# Designing a minibinder for a bacterial GIY-YIG domain-containing protein

The target, a bacterial GIY-YIG domain-containing protein or one domain of it: MWYVYLLRCADATLYCGVTTDMERRLREHNAGSRGAKYTRARRPVELVCCVAQPDASSACRLEREVKQRPRAEKAAFLLARAERPPEEE

The starting binder, 71 residues long: QVSKAFRKQGLKSLKGAQEILKELKKNDPALYQEYATAVETTKRSLENENSERAVIKAISLPSVIQAAANQ

The two are predicted to dock like this:
């Protein structure tokens, strides 16, 4: 399962990323050397929202779309793209 | 499934969503009605299942409600 997520940084800016393990990635953003350069400089960060996507391609596409939205729209835009319940797996 | 720490994070966020609902009940009863069921359903999901999906839903709830309140 792929996740597209939005973090709020200590300076109130937003960071959008993708992962297959939301808990691990959030931990990485807040501690150690494996987080993104952007979020390491702006710790602590907190998870704002997260949506599931069926595969890497859809997750990366959604991430790109979210990054292009104005800051005020990012969370609502992301949440509107929540994965449909899988019926055809 | 999910670690105890991540589940606890979901429970904390759920509590935050419940506090937002308390304010909405006074300030925006229509929005309160719209989201009260979703918060209760998410609470029961966290109580009944230890799944990443349930935790992520709980973590997202304050943002969902805040986004709706800002519109």
């Amino acid at each position: 399962m792929w996740y597209v997520y939005l973090l709020r940084c200590a300076d109130a800016t937003l960071y959008c990323g993708v992962t297959t393990d939301m808990e691990r990635r959030l931990r990485e953003h807040n501690a150690g050397s494996r987080g993104a350069k952007y979020t390491r400089a702006r710790r602590p960060v907190e998870l704002v929202c997260c949506v599931a996507q069926p595969d890497a391609s859809s997750a990366c596409r959604l991430e790109r779309e979210v990054k292009q939205r104005p800051r005020a729209e990012k969370a609502a835009f992301l949440l509107a793209r929540a994965e449909r319940p899988p019926e055809e797996e | 499934q999910v670690s105890k720490a991540f589940r606890k994070q979901g429970l904390k966020s759920l509590k935050g969503a419940q506090e937002i609902l308390k304010e909405l009940k006074k300030n925006d009863p229509a929005l309160y009605q719209e989201y009260a069921t979703a918060v209760e359903t998410t609470k029961r999901s966290l109580e009944n299942e230890n799944s990443e999906r349930a935790v992520i839903k709980a973590i997202s709830l304050p943002s969902v409600i805040q986004a709706a309140a800002n519109q």

The site combines target strand residues Y3 and L47 to C50 with helix residues such as M22, E23 and L79. The binder lays its third helix against the strands, while its S3 and F6 reach target E23. All structures and binding effects here are computed, not measured. Each candidate is made from the baseline, the best design so far, and compared with it.

1. Binder I56 rests against target Y3, M22 and C50, while binder S63 touches target V48 and hydrogen-bonds to its backbone. Will I56Q with S63D bind worse? Yes, the prediction is worse, and the baseline stays. No reliable pose emerges. Glutamine may be too polar for that greasy patch, and aspartate may suit the backbone poorly, but the two effects cannot be separated.

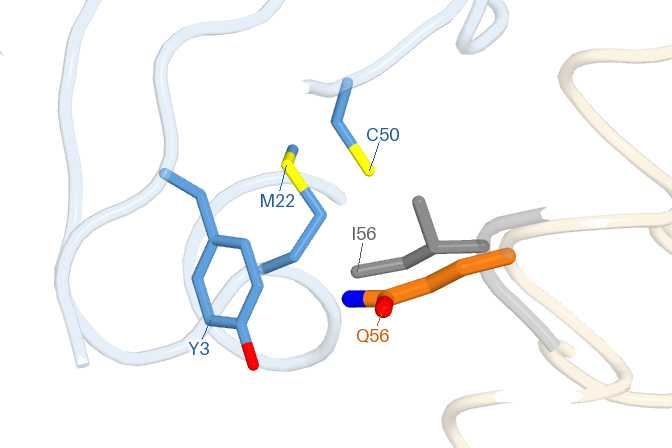
I56Q beside target Y3, M22 and C50, with the old side chain gray, the new one orange and target residues blue. Only one of the repeated predictions is pictured each time, with dashes for its possible hydrogen bonds; the text follows the consensus of the predictions, so the two can differ.

2. Binder S60 touches target C49 and hydrogen-bonds to the backbone of target C50; binder Q71, at the chain's end, has no lasting contact. What is the likely effect of S60Y with Q71M? A predicted loss in binding, so neither is kept. The binder cannot be placed with confidence, perhaps because tyrosine is too bulky so near the strand.

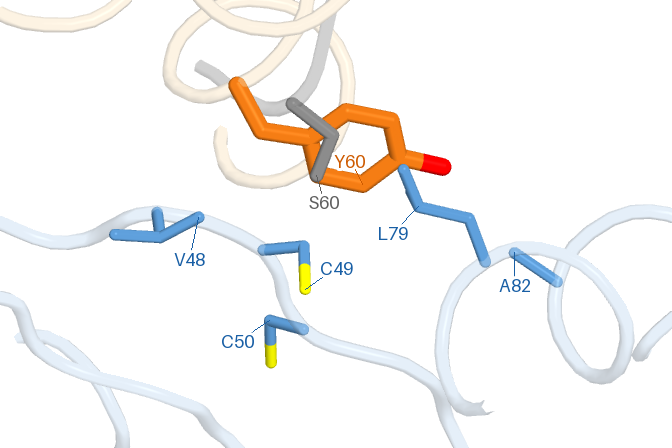
S60Y with target V48, C49, C50, L79 and A82.

3. Binder E52, on the third helix, lies against target Y3 and near the like charge of target D21. Does the E52L candidate bind less or more avidly? Less avidly, by prediction, and it is dropped. Removing a repulsion sounds helpful, but the resulting pose is uncertain and offers no explanation.

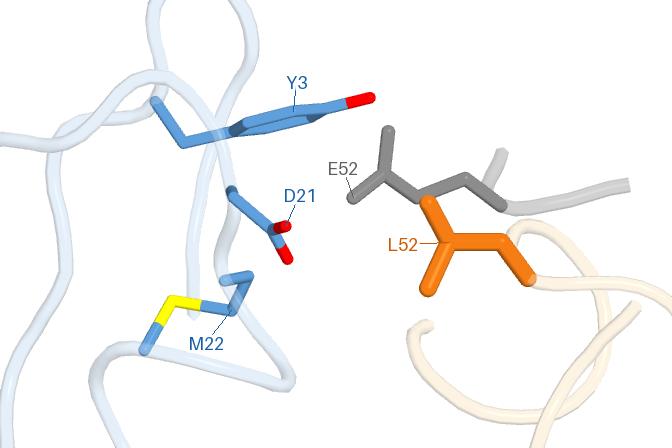
E52L with target Y3, D21 and M22.

4. E52L again replaces the glutamate beside target Y3 and D21, now joined by I65M at a third-helix position with no steady contact. How does the affinity compare? It is predicted to fall short of the baseline, which stands. There is still no dependable pose, so I65M does not appear to compensate.

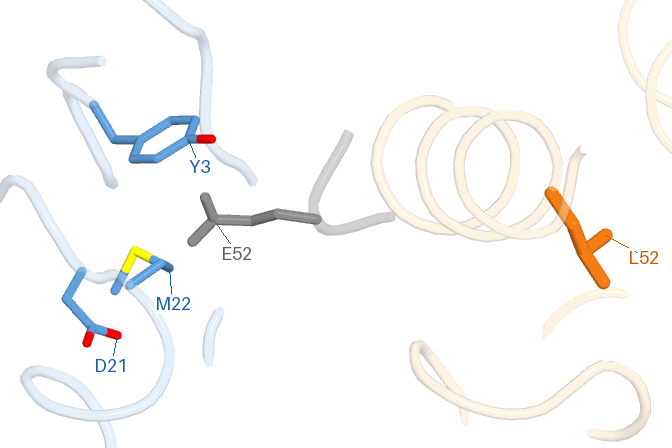
E52L overlaid on the baseline pose, near target Y3, D21 and M22.

5. Binder A67, late in the third helix, and the terminal Q71 both lack stable target contacts. Is A67L with Q71R worth synthesizing for tighter binding? Probably not: computed binding is about unchanged, and neither is kept. L67 reaches target A75 and A76 while R71 stays free, so a new contact need not bring a net gain.

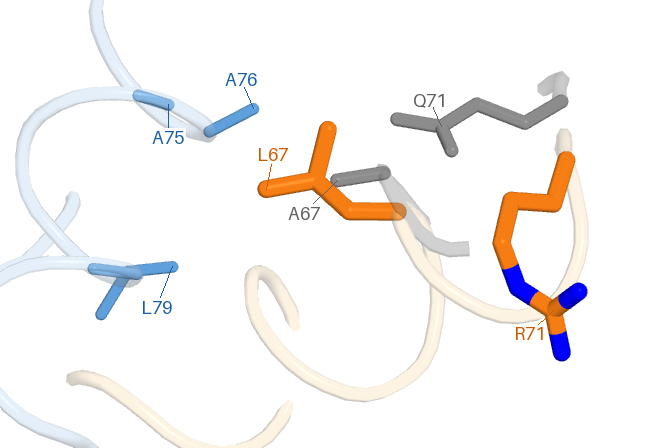
A67L and Q71R, with target A75, A76 and L79.

6. In the binder's first helix, A5 has no regular partner and F6 leans on target E23. True or false: A5I with F6S would favor binding. False; the pair is predicted to disfavor it and is discarded. No trustworthy pose results. Losing the broad aromatic surface is a plausible cause, though A5I may contribute.

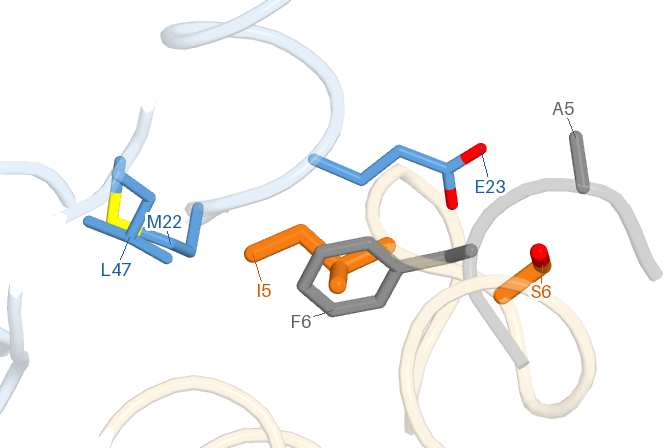
A5I and F6S overlaid on the baseline pose, near target M22, E23 and L47.

7. A67V puts a small branched side chain where the binder's alanine makes no lasting contact. Is it going to bind worse? No, it is predicted to bind better, and it becomes the baseline. V67 nestles against target A76, probably adding a little hydrophobic burial. Valine may fit more neatly than leucine, although Q71R clouds that comparison.

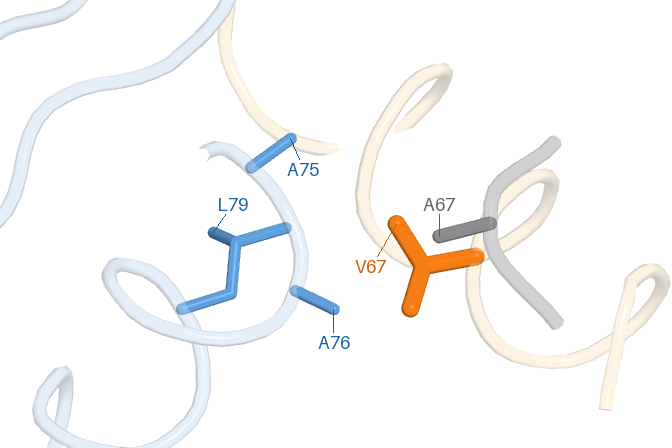
A67V with target A75, A76 and L79.

8. S60Y now comes alone, replacing the binder serine that touches target C49 and bonds to the C50 backbone. What effect should we expect? A large predicted loss, so serine stays. The binder finds no convincing placement. This time tyrosine alone is responsible, probably because its ring crowds the strand and disrupts the hydrogen bond.

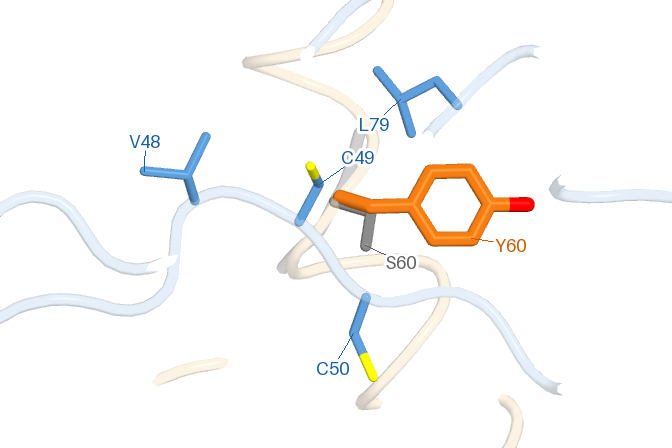
S60Y overlaid on the baseline pose, near target V48, C49, C50 and L79.

9. I56L moves the branch point of the binder side chain that meets target Y3, M22 and C50. Would you say this candidate binds less or more avidly? More avidly, as modelled, and L56 is carried forward. It touches the same residues, so the contacts alone do not explain the gain. Leucine may fit them better, and it generally suits a helix better than isoleucine.

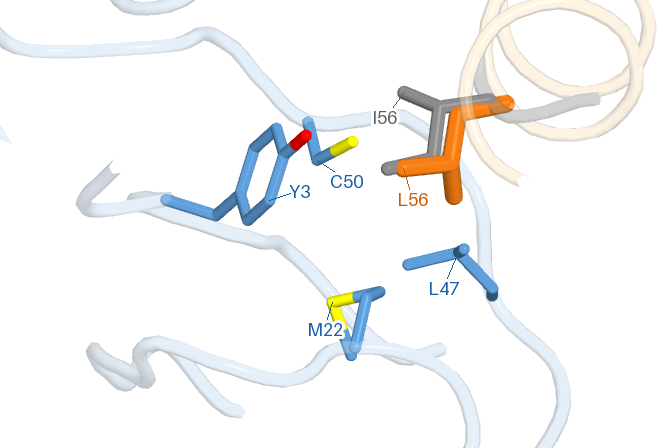
I56L with target Y3, M22, L47 and C50.

10. S60N lengthens the binder's polar link to target C49 and C50, and P62R replaces a third-helix proline with no steady contact. How does this candidate measure up? Its predicted affinity exceeds the baseline's, and both mutations are kept. N60 retains the C49 contact and the C50 backbone bond while also reaching target L79, and binder E52 gains a hydrogen bond to target Y3. R62 has no regular partner, but removing proline may steady the helix, so either mutation could be helping.

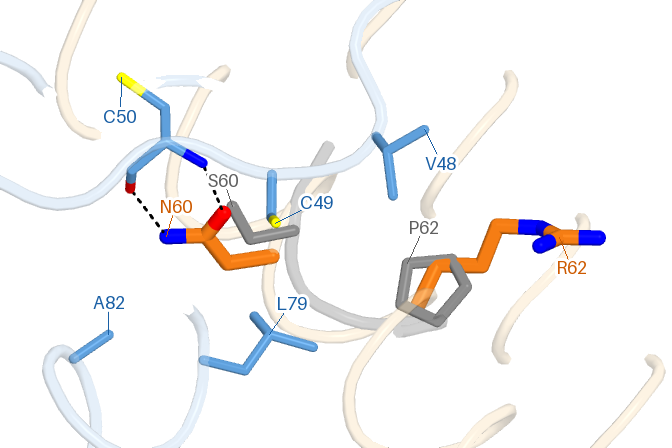
S60N and P62R, with target V48, C49, C50, L79 and A82.

11. Binder F6 now lies against target E23 and L26, while binder N60 meets target C49 and L79 and bonds to the C50 backbone. True or false: F6V with N60L would strengthen binding. False; predicted binding is far weaker, and the baseline holds. No pose is reliable. Leucine's side chain cannot make the hydrogen bond and valine covers less than a ring, so both may do harm.

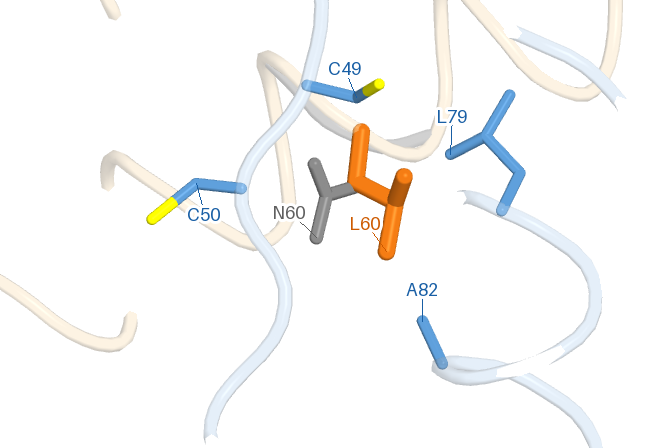
N60L overlaid on the baseline pose, near target C49, C50, L79 and A82.

12. Binder V2, in the opening loop, grazes target E23, and binder E52 bonds to target Y3 near D21. Will V2K with E52Y bind worse? Yes, according to the prediction, so both are set aside. K2 still only brushes E23. Y52 contacts target Y3, M22 and E23 and bonds to the M22 backbone, but the bond to Y3 is gone. These broader contacts do not explain the loss.

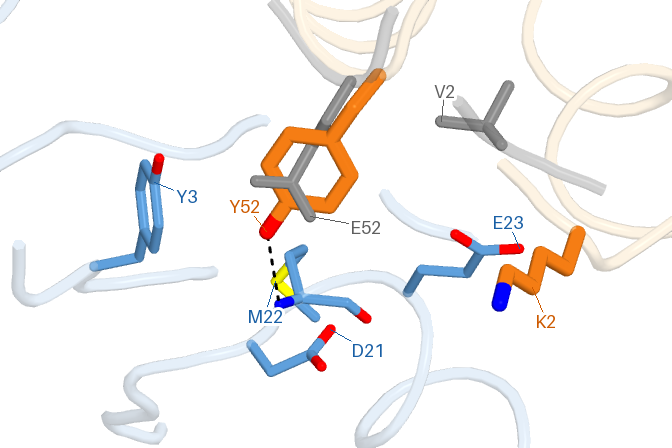
E52Y and V2K, with target Y3, D21, M22 and E23.

13. Binder F6 covers target E23 and L26, and binder L56 sits against target Y3, M22 and C50. What are F6L and L56K likely to do together? They weaken modelled binding and are not kept. L6 touches only E23, while K56 keeps C50, loses M22 and hydrogen-bonds to Y3, which loses its bond to binder E52. Binder S3 now presses against E23, and binder Q9 touches target E46 and bonds to the L47 backbone. The new polar contacts apparently cannot repay the lost hydrophobic packing.

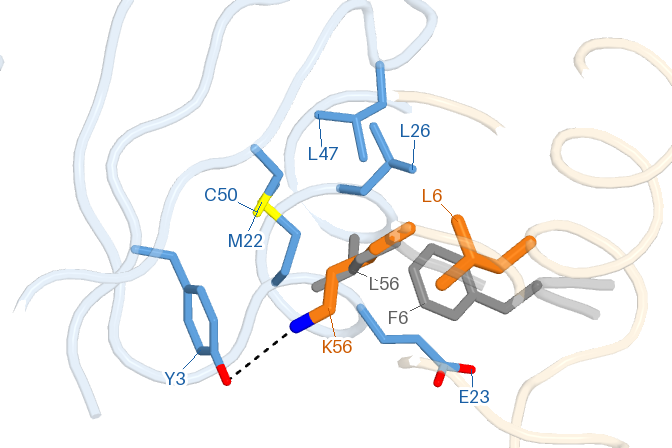
L56K and F6L, with target Y3, M22, E23, L26, L47 and C50.

14. S63A removes the hydroxyl from a binder serine that bonds to the backbone of target V48. Does the candidate bind less or more avidly? About equally, by computation, and S63 remains. A63 only skims target V48, C49 and L79. The bond seems dispensable, perhaps because it merely replaces one to water.

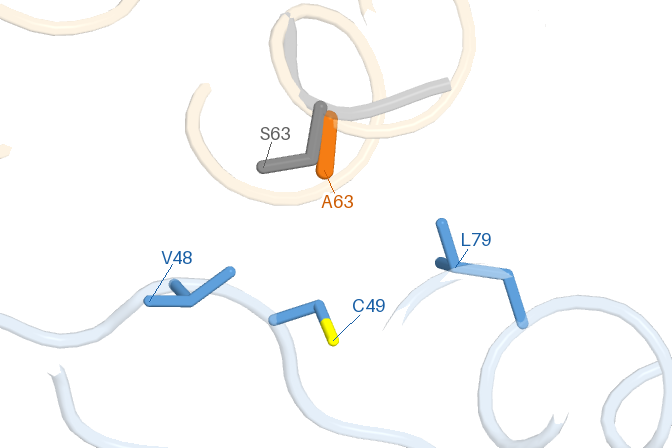
S63A with target V48, C49 and L79.

15. Binder K12 and K25 sit on the first helix without lasting target contacts. How does K12R with K25R compare in affinity? It closely matches the baseline in the prediction and is not adopted. Neither arginine engages the target and the charge is conserved, which probably explains the small effect.

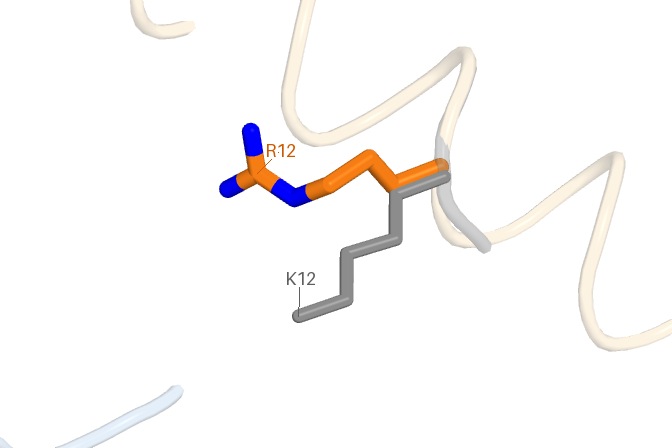
K12R, with no target residue close enough to draw.

16. Binder N60 touches target C49 and L79 and bonds to the C50 backbone. Is N60T worth making if the goal is tighter binding? No, it is expected to bind far worse, so asparagine stays. T60 keeps the backbone bond but loses the packing against C49 and L79, and the bond from binder E52 to target Y3 also disappears. Hydrogen bonding alone seems insufficient here; threonine's branch close to the backbone may be the wrong shape.

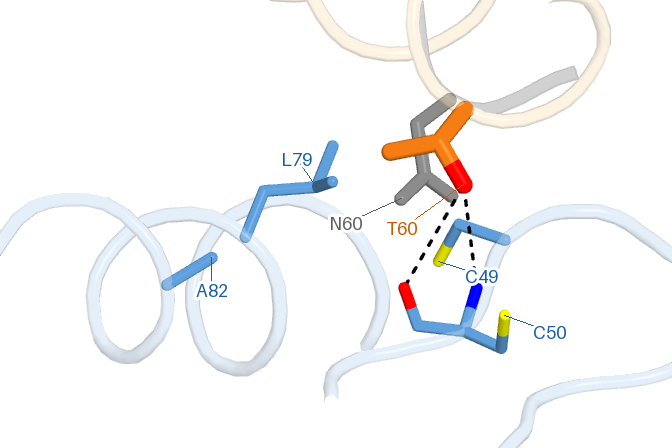
N60T with target C49, C50, L79 and A82.

17. Binder A36, on the second helix, has no stable contact, while binder E52 bonds to target Y3 close to D21. True or false: A36R with E52L would favor binding. True, as predicted, and both join the baseline. L52 rests on Y3 and R36 has no steady partner; binder F6 gains target L47, while binder L56 loses target M22. Relief of charge repulsion may help, yet E52L was unfavorable in candidates 3 and 4. The intervening mutations may have changed its setting, or A36R may contribute indirectly.

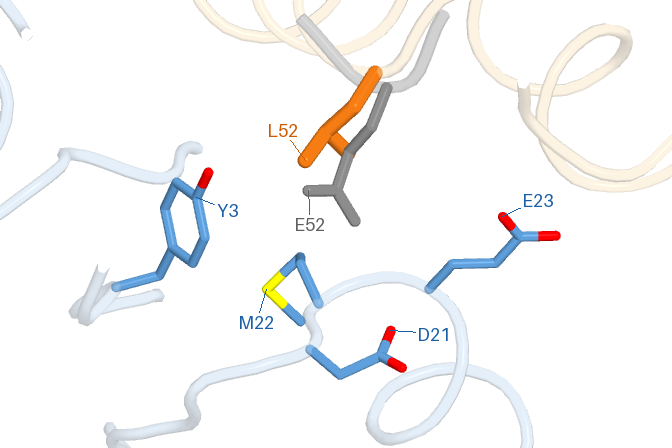
E52L with target Y3, D21, M22 and E23.

18. On the binder's first helix, Q9 brushes target L26, while R7 and K12 have no consistent contacts. Is a candidate with R7F, Q9I and K12R going to bind worse? No, predicted binding improves, and all three are kept. I9 still only grazes L26, F7 and R12 find no steady partners, and binder F6 loses target L47. The contacts do not explain the gain, and no single mutation can take the credit.

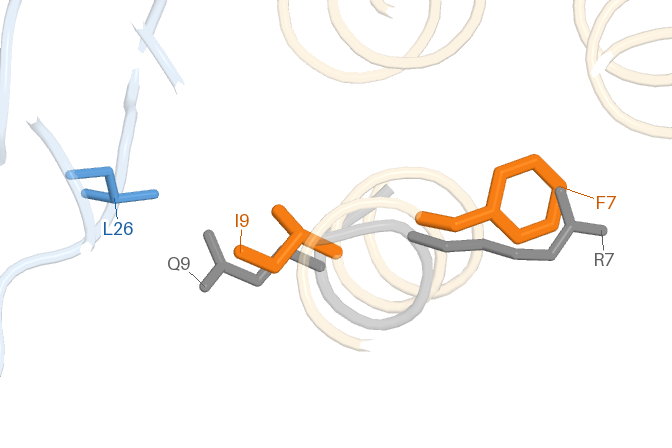
Q9I and R7F, with target L26.

Candidate 18 is the best design overall: QVSKAFFKIGLRSLKGAQEILKELKKNDPALYQEYRTAVETTKRSLENENSLRAVLKAINLRSVIQVAANQ

It carries R7F, Q9I, K12R, A36R, E52L, I56L, S60N, P62R and A67V. Its interface is modelled with confidence, and its predicted binding is far better than that of the starting binder.

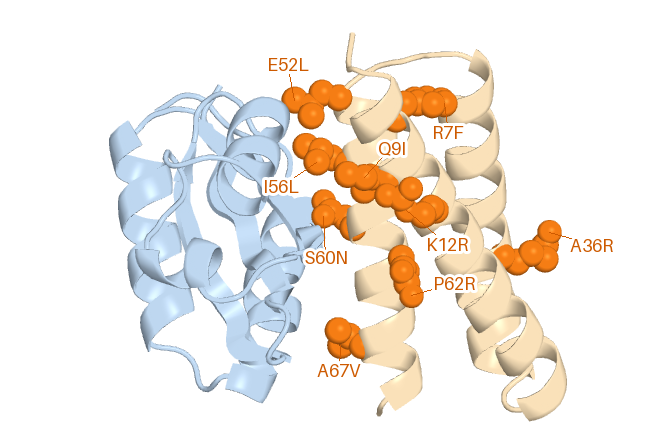
The final complex, with the target pale blue, the binder pale orange and side chains that differ from the start as orange spheres.

For this target, the predictions favor a mostly hydrophobic helix face laid along the strands, with polar side chains reaching their backbone. Binder L56 meets target Y3 and C50, I59 meets target L47, and V64 meets target L79. Leucine is preferred to isoleucine at 56, and candidates carrying glutamine or lysine there fare worse, though each has a second mutation.

Binder position 60 looks the most demanding. The predictions favor asparagine, which both bonds to the target's C50 backbone and fits against C49 and L79. They argue against tyrosine and threonine and, less directly, leucine. Binder position 63 accepts either serine or alanine beside target V48.

Toward the edges, the predictions favor valine at binder position 67, although its contact with target A76 is not among the final design's steady ones. Leucine at 52, against target Y3, is favored only in the later background with A36R. Binder S3 hydrogen-bonds to target E23, and F6 covers target E23 and L26. That ring is best retained, since every candidate that shrinks it is predicted to bind worse, albeit always alongside another mutation.